The target was a protein tyrosine phosphatase from Actinomycetota, and the binder was a 64-residue minibinder.

Target sequence: MTRRIALVCLGNICRSPMAHVVLEQRLADAGIDDVVVTSSGTGDWHVGQPMDERAAATLTAAGYDATRHRARNFTPDWFGEQDLILTMDASNHADVLALARSDEDRAKVRMYRSFDPEADTPDAEVPDPWYGGPEGFDEVLRMVERTTDGIVRYLSDAS

Starting binder sequence: NEAERVVEEIRNMDFSFLSKEEENAVKKAAHLLAGLNENGLYGEEMEETIEYLESVLRRYRALQ

The predicted pose of the binder on its target:
Amino acid sequence: MTRRIALVCLGNICRSPMAHVVLEQRLADAGIDDVVVTSSGTGDWHVGQPMDERAAATLTAAGYDATRHRARNFTPDWFGEQDLILTMDASNHADVLALARSDEDRAKVRMYRSFDPEADTPDAEVPDPWYGGPEGFDEVLRMVERTTDGIVRYLSDAS
Amino acid sequence: NEAERVVEEIRNMDFSFLSKEEENAVKKAAHLLAGLNENGLYGEEMEETIEYLESVLRRYRALQ
Repeated sequence: MTRRIALVCLGNICRSPMAHVVLEQRLADAGIDDVVVTSSGTGDWHVGQPMDERAAATLTAAGYDATRHRARNFTPDWFGEQDLILTMDASNHADVLALARSDEDRAKVRMYRSFDPEADTPDAEVPDPWYGGPEGFDEVLRMVERTTDGIVRYLSDAS
Repeated sequence: NEAERVVEEIRNMDFSFLSKEEENAVKKAAHLLAGLNENGLYGEEMEETIEYLESVLRRYRALQ
């Protein structure tokens, strides 16, 4: 049975695209072929745009392919399409929940870093690297790689 | 151009003088401005967004 995971941030040009690329790669590396990963933003400002150049450069330097992403907007239809919806920060989380129409929809939404083995709390965030200097993208990648390990373990245990 | 300058200044601003609610609003407005500029949507919405973000930058500079 195919499991469908959505990764959601604000603009879908930095955090959720990085998480998307890393998770797809780690699923392929683990031989997990019954998971579909998608990503989107709570805002629609960048729809159709490629990944932010800095995010792409960070992924490329780490050996990932960052060239295929095009930004998408999260819509209420995604609740029916996804089994799990992972939001990058509290603002993303609140915006997604505001679109939910039922307890079933709400039950699909979790904080992304709740899967991070190093997170102090289940509501830990991925900081938005669009603001600030270049070291923010390296920090996001570290968080994403740790959290991806947690997601892959979760999916393996549930299989 | 002016949109690019304003976005860049906001991206490098210290947000600590703002409430969390204000910070979220400013960050969303900066994304809006960047998106309008990227899509060539030069008009009243862009001008209004620039004016709003400039007002935030003026508050920030006054605290420096």

All structures and outcomes here were computed predictions, and none was confirmed by experiment.

## Variant 1: S16D

S16D left the modelled interaction essentially unchanged. Position 16 lay in a binder loop, where neither serine nor aspartate made lasting contact with the target, so the added negative charge had no evident partner. The starting design remained the parent, the running best on which each new variant was built.

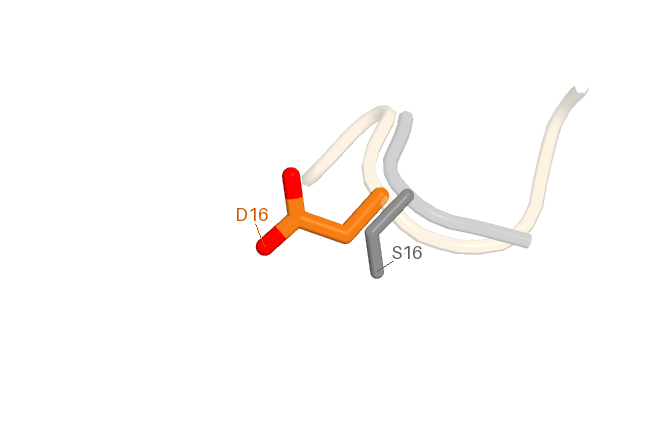
S16D is shown with the old side chain in gray and the new one in orange; target residues, blue in the close-ups, are too distant to appear here. Only one of the repeated predictions is pictured each time, with dashes for its possible hydrogen bonds; the discussion ignores those that don't recur across predictions.

## Variant 2: R11F, L32E, E38L

Together, R11F, L32E and E38L were predicted to destabilize the complex severely. In the parent, R11 on binder helix 1 lay against target W130 and hydrogen-bonded to its backbone. On helix 2, L32 touched target W45 and E38 hydrogen-bonded to target H46. The edits replaced both hydrogen-bonding side chains with hydrocarbons and charged a hydrophobic contact. The variant could not be placed reliably, so its contacts were unknown, and it was dropped.

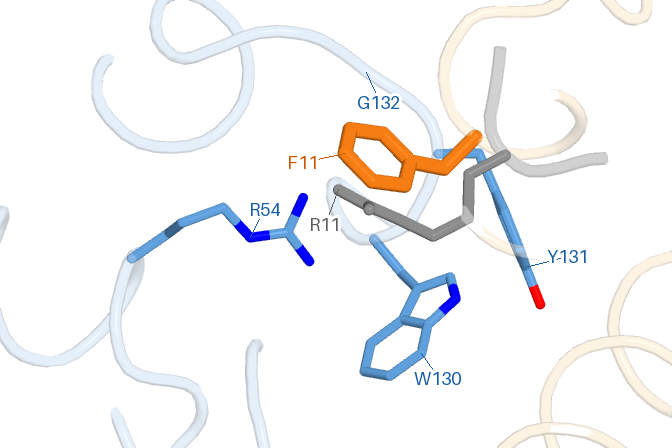
R11F is shown with target R54, W130, Y131 and G132.

## Variant 3: E38R

With E38R, the modelled interaction got stronger. Arginine preserved the hydrogen bond to target H46 and also lay against target Q49. Its longer side chain probably covered more of this target loop while still offering a polar tip. This variant became the parent.

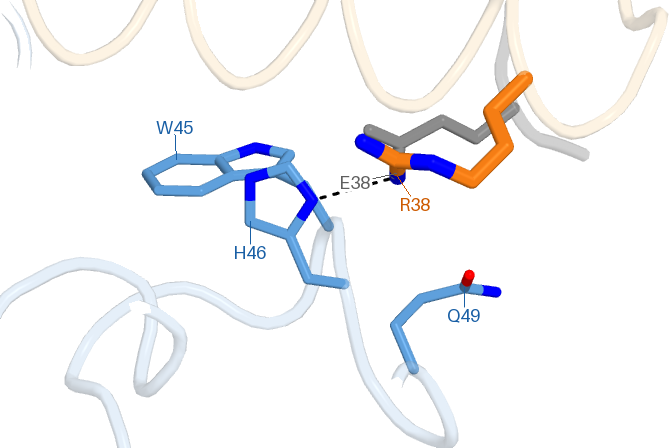
E38R is shown with target W45, H46 and Q49.

## Variant 4: K27F

K27F weakened the modelled interaction sharply. The parent's lysine, on helix 2, rested against target Y131. Phenylalanine did too, and a backbone hydrogen bond to Y131 appeared, so the contacts did not explain the loss. An aromatic neighbor on the target was no guarantee that another ring would help, and K27 stayed.

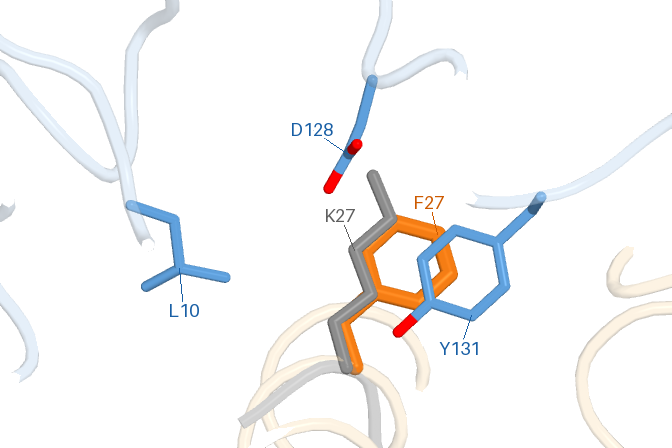
K27F is shown with target L10, D128 and Y131.

## Variant 5: R11M, E23T, N24A

A large destabilization was predicted for R11M, E23T and N24A combined. Binder M11 still touched target W130, but the hydrogen bonds to the backbones of W130 and G132 were gone. On helix 2, position 23 made no lasting contact either way, and alanine gave up N24's faint contact with target S91. Position 11 was the likeliest cause, though this variant did not isolate it. The parent was retained.

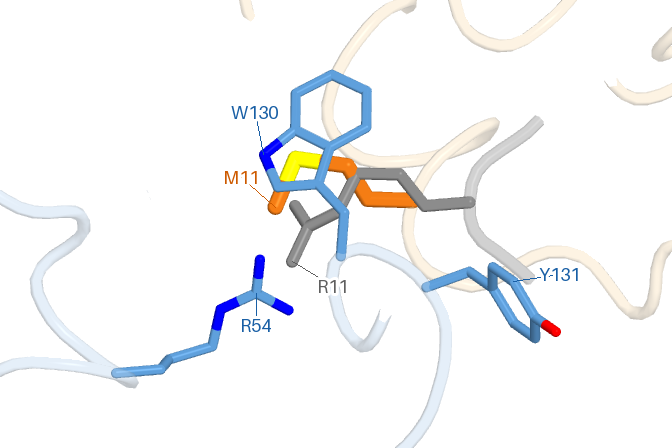
R11M is shown with target R54, W130 and Y131.

## Variant 6: A25K, A30L, R38Y

The modelled interaction became far weaker with A25K, A30L and R38Y, all on helix 2. In the parent, A25 was free of the target, A30 grazed target W130, and R38 engaged target H46 and Q49. Leucine may have crowded W130, or tyrosine may have replaced arginine poorly, but the variant's placement was too uncertain to tell. None of the edits was kept.

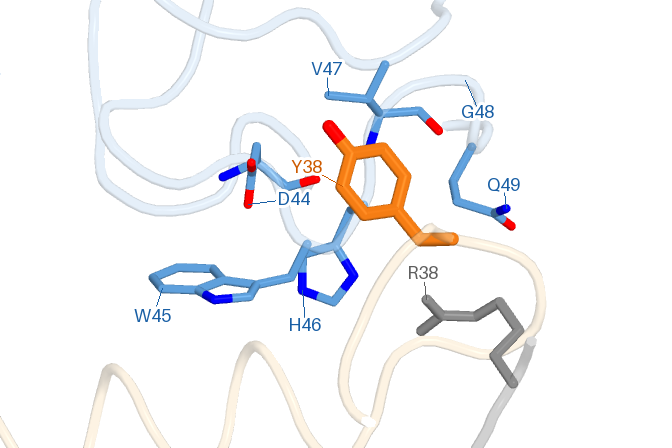
R38Y is shown with target W45, H46, Q49 and their neighbors, with the variant laid onto the earlier design's pose.

## Variant 7: R11H, N24D, K28M

R11H, N24D and K28M were predicted to destabilize the complex greatly. The parent's K28, on helix 2, touched target L10 and W45 and formed a salt bridge with target D95. Methionine cannot form that bridge, aspartate at 24 added negative charge in the same region, and histidine at 11 lacks arginine's reach. Any of these could have mattered, but no dependable binding geometry emerged. The parent stood.

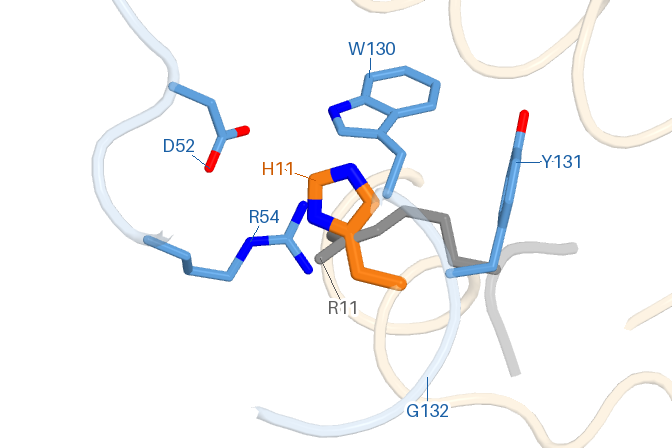
R11H is shown with target D52, R54, W130, Y131 and G132.

## Variant 8: R11M

On its own, R11M made the modelled interaction much weaker. Methionine lay against target W130 and Y131, kept the backbone-to-backbone hydrogen bond with G132, and removed a positive charge from beside target R54. What it lacked was arginine's hydrogen bond to the W130 backbone. That bond appeared to be worth more than relief from charge repulsion, and R11 stayed.

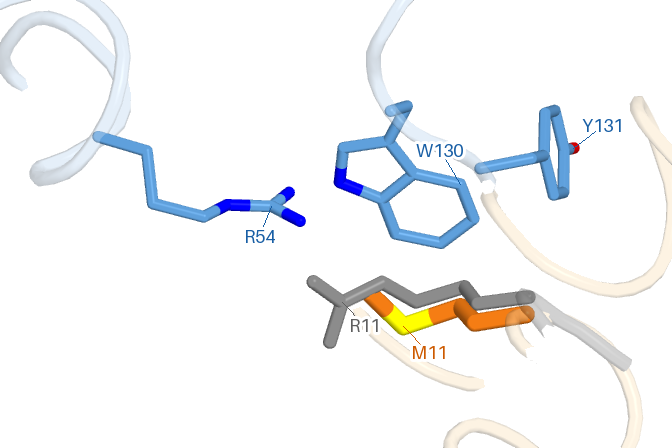
R11M is shown with target R54, W130 and Y131.

## Variant 9: L32W

The complex was predicted to be much less stable with L32W. Both leucine and tryptophan contacted target W45, so the larger ring gained no new partner. Its bulk may have disturbed the seating of helix 2, although the contacts themselves showed no cause. Leucine was retained.

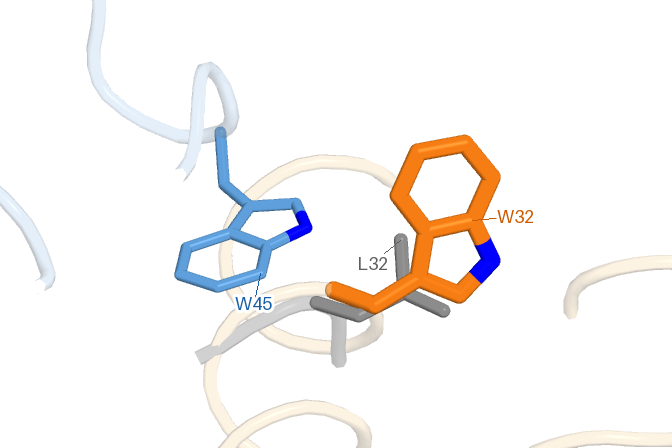
L32W is shown with target W45.

## Variant 10: E23K, K28R, R38K

E23K, K28R and R38K weakened the modelled interaction. Position 23 again made no lasting contact. Binder R28 kept target W45 and the D95 salt bridge but no longer touched L10, while K38 kept target Q49 but lost the hydrogen bond to H46. Either loss could have contributed, even though both swaps conserved charge. The variant was set aside.

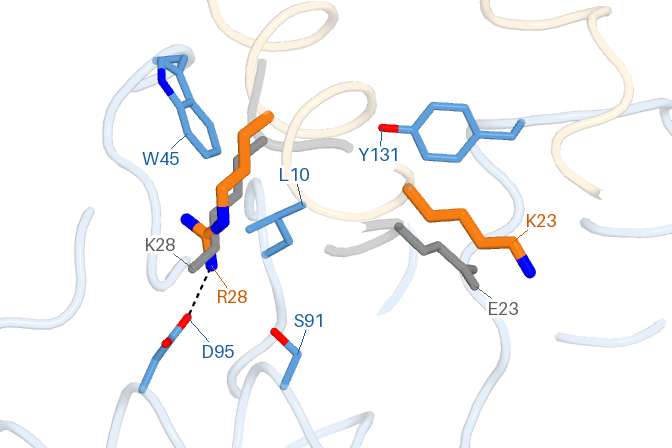
K28R and E23K are shown with target L10, W45, S91, D95 and Y131.

## Variant 11: F15I, H31L, L32M

Combining F15I, H31L and L32M was predicted to destabilize the complex markedly. Binder positions 15, in the loop, and 32 still touched target Y131 and W45, respectively. The parent's H31, on helix 2, sat among target L10, W45 and W130 and hydrogen-bonded to H46. Leucine exchanged W45 for target I13, still touched L10, H46 and W130, and bonded to H46 through backbone.

Elsewhere, binder N39 gained a hydrogen bond to the W45 backbone, but R11 lost its bonds to W130 and G132, and K28 lost its salt bridge. Such scattered changes suggested that the binder had shifted. The parent was kept.

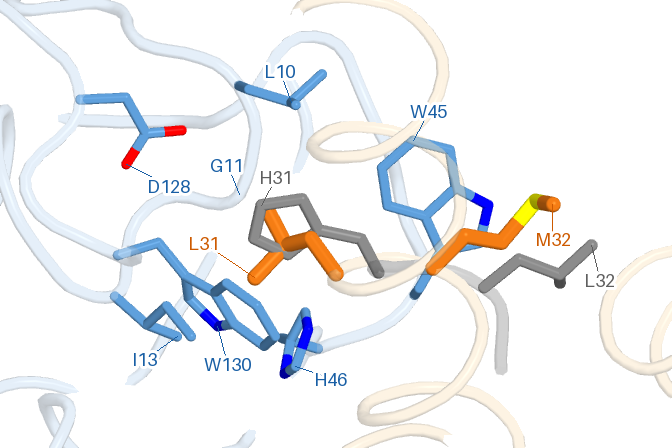
H31L and L32M are shown with target L10, I13, W45, H46, W130 and nearby residues.

## Variant 12: R11P, K28A, R38M

With R11P, K28A and R38M, the modelled interaction weakened drastically. The edits removed the side chains that had bonded to target W130, D95 and H46, and proline also tends to break helices. No trustworthy placement was found, so these explanations could not be separated. The variant was discarded.

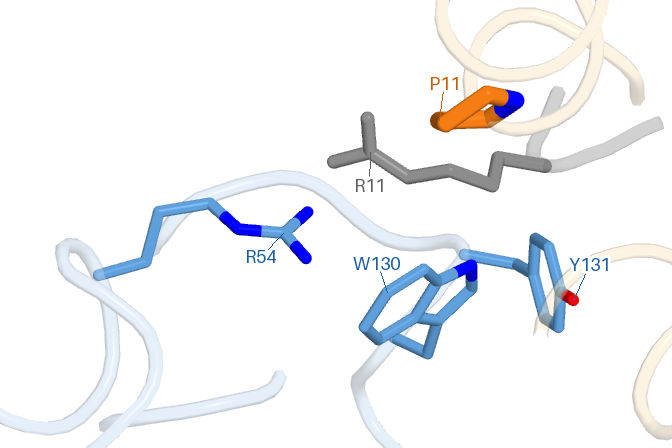
R11P is shown with target R54, W130 and Y131.

## Variant 13: N24K, K28R, G35S

N24K, K28R and G35S were predicted to stabilize the complex. Where N24 had only brushed target S91, lysine hydrogen-bonded to it and formed a salt bridge with D95. Binder R28 kept its own D95 bridge and the W45 contact, though not L10. Further along helix 2, serine turned glycine's slight touch on target W45 into firmer contact and a hydrogen bond to its backbone. The gain could not be divided among the edits from this variant alone, and all three entered the new parent.

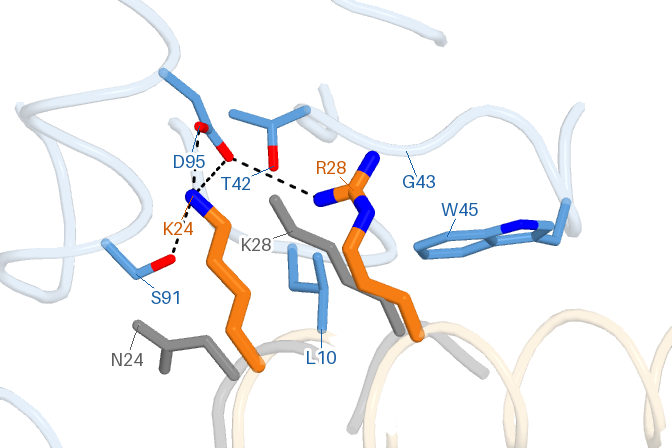
K28R and N24K are shown with target L10, T42, G43, W45, S91 and D95.

## Variant 14: K24R, R28K, R38Y

The modelled interaction got weaker with K24R, R28K and R38Y. Binder R24 reproduced lysine's bonds to target S91 and D95, but K28 touched W45 without bridging to D95. Y38 still lay against Q49, yet lacked the hydrogen bonds that R38 made in this parent to H46, Q49 and the W45 backbone. The polar losses at 28 and 38 were the probable causes, and the parent was retained.

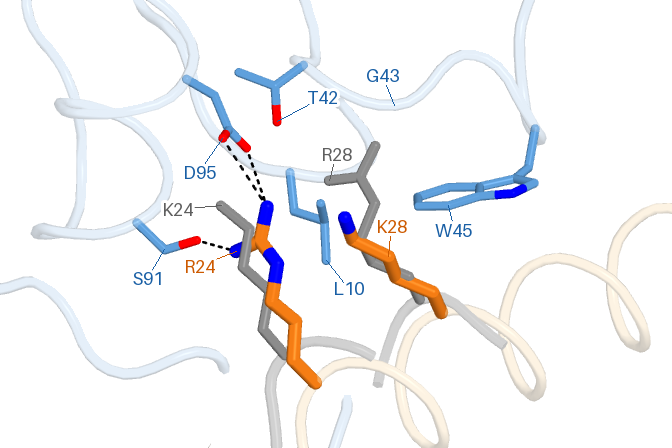
R28K and K24R are shown with target L10, T42, G43, W45, S91 and D95.

## Variant 15: K24N

The single reversion K24N was predicted to destabilize the complex. Asparagine again only skimmed target S91, without the hydrogen bond or the D95 salt bridge. This isolated a contribution from K24, most likely because lysine had the length and charge to engage both residues on that target helix. K24 stayed.

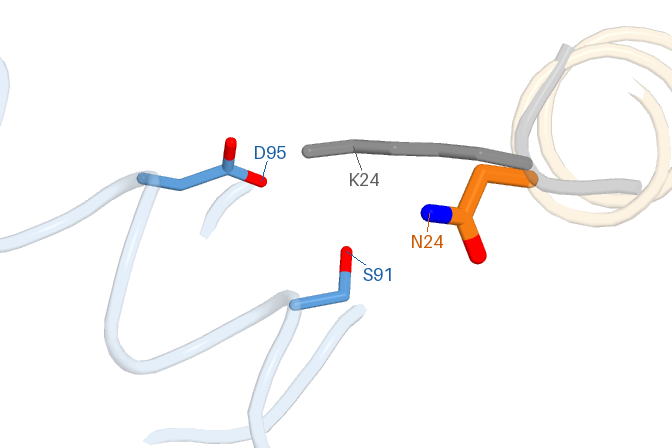
K24N is shown with target S91 and D95.

## Variant 16: A3V, A34F, I50K

A3V, A34F and I50K strengthened the modelled interaction. Binder positions 3, on helix 1, and 50, on helix 3, made no lasting target contact before or after. On helix 2, A34 had touched only target W130, whereas phenylalanine spanned W130 and H46. Meanwhile R11 gained contact with Y131, and S35 lost its hydrogen bond to W45. A ring filling the space between two target loops was the most plausible benefit, although A34F was not tested alone. All three edits were carried forward.

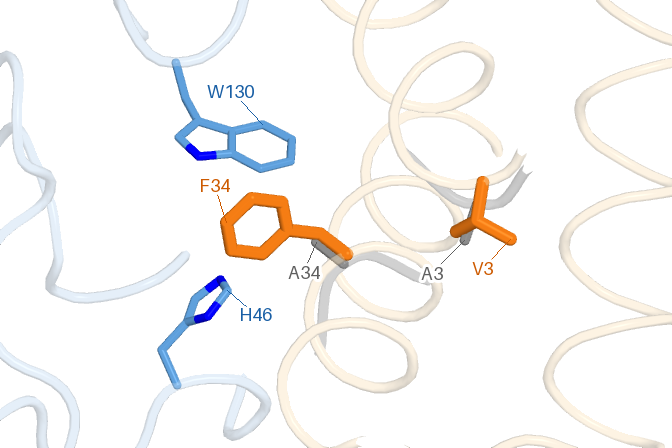
A34F and A3V are shown with target H46 and W130.

## Variant 17: R11K, F15Y, L32V

R11K, F15Y and L32V brought a steep predicted loss of complex stability. Binder K11 remained near the like charge of target R54 and kept its W130 contact and G132 bond, but lost Y131 and the hydrogen bond to the W130 backbone. Y15 and V32 kept their partners, target Y131 and W45, while S35 traded close contact with W45 for a bond to its backbone. The result was consistent with R11M in suggesting a need for arginine's hydrogen bond, though the other edits may have contributed. The parent stood.

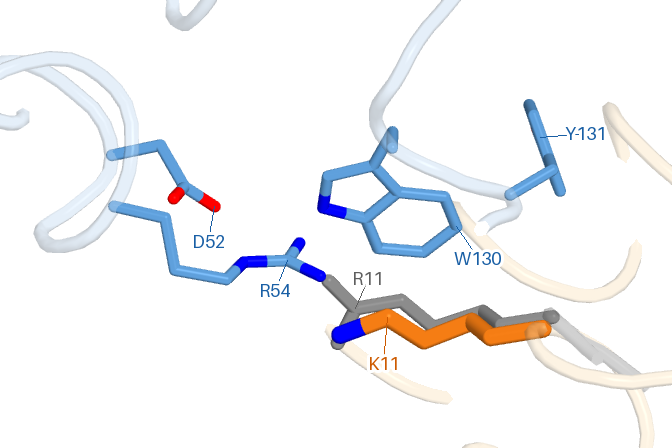
R11K is shown with target D52, R54, W130 and Y131.

## Variant 18: L32A, F34V, R38Y

The modelled interaction was far weaker with L32A, F34V and R38Y. Binder A32 scarcely reached target W45, V34 kept W130 but lost H46, and Y38 touched Q49 without arginine's hydrogen bonds to H46 and the W45 backbone. S35 regained its bond to W45, while H31 lost a hydrogen bond it had made to Y131 in the parent. Every edit thinned contact with the loop bearing W45 and H46, which probably explained the decline. None was adopted.

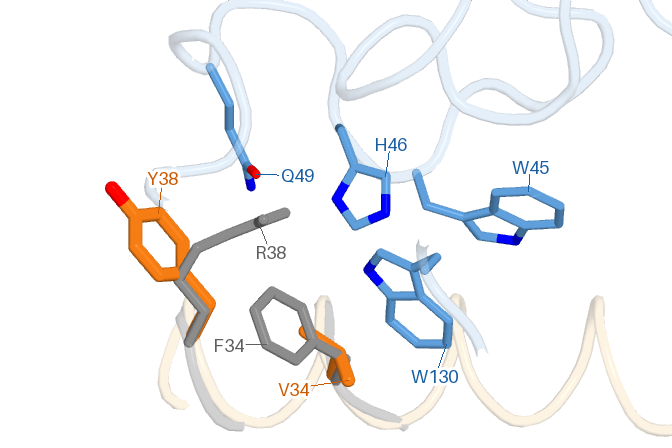
R38Y and F34V are shown with target W45, H46, Q49 and W130.

## What the target wants

Variant 16 was the best design overall. It carried A3V, N24K, K28R, A34F, G35S, E38R and I50K, and its modelled interaction was far stronger than that of the starting design, with a confidently predicted interface.

Final binder sequence: NEVERVVEEIRNMDFSFLSKEEEKAVKRAAHLLFSLNRNGLYGEEMEETKEYLESVLRRYRALQ

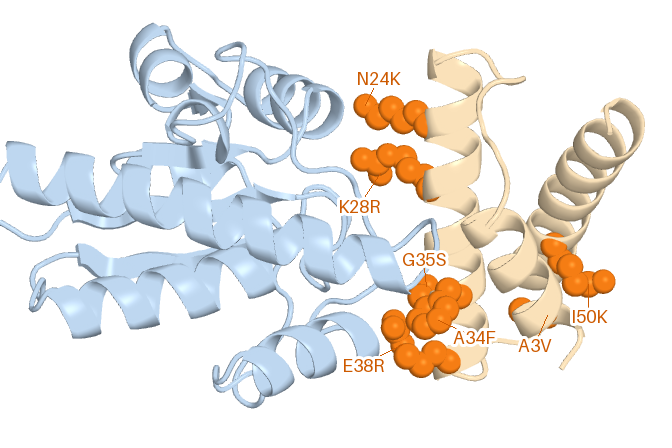
The final complex is shown with the target in pale blue, the binder in pale orange, and side chains that differ from the start as orange spheres.

The predictions favored a binder that laid helix 2 across target W45, H46 and W130, with polar anchors around that aromatic patch. The clearest preferences were for arginine at binder position 11, bonding to the W130 backbone; a long, positive side chain at 24, reaching S91 and D95; and arginine at 38, engaging H46 and Q49. A positive residue at 28 also paired with D95.

Within the patch, the favored design had histidine at 31, a medium-sized leucine at 32 and an aromatic ring at 34, flanked by small residues at 30 and 35. Binder F15 and K27 lay against target Y131. Support for the choices at 15, 28, 30, 31, 34 and 35 was less direct, since they were only changed in combination.

The predictions argued against phenylalanine at 27, tryptophan at 32, and giving up the hydrogen bonds and salt bridges at 11, 24 and 38. In particular, they favored keeping R11 despite its closeness to the like charge of target R54.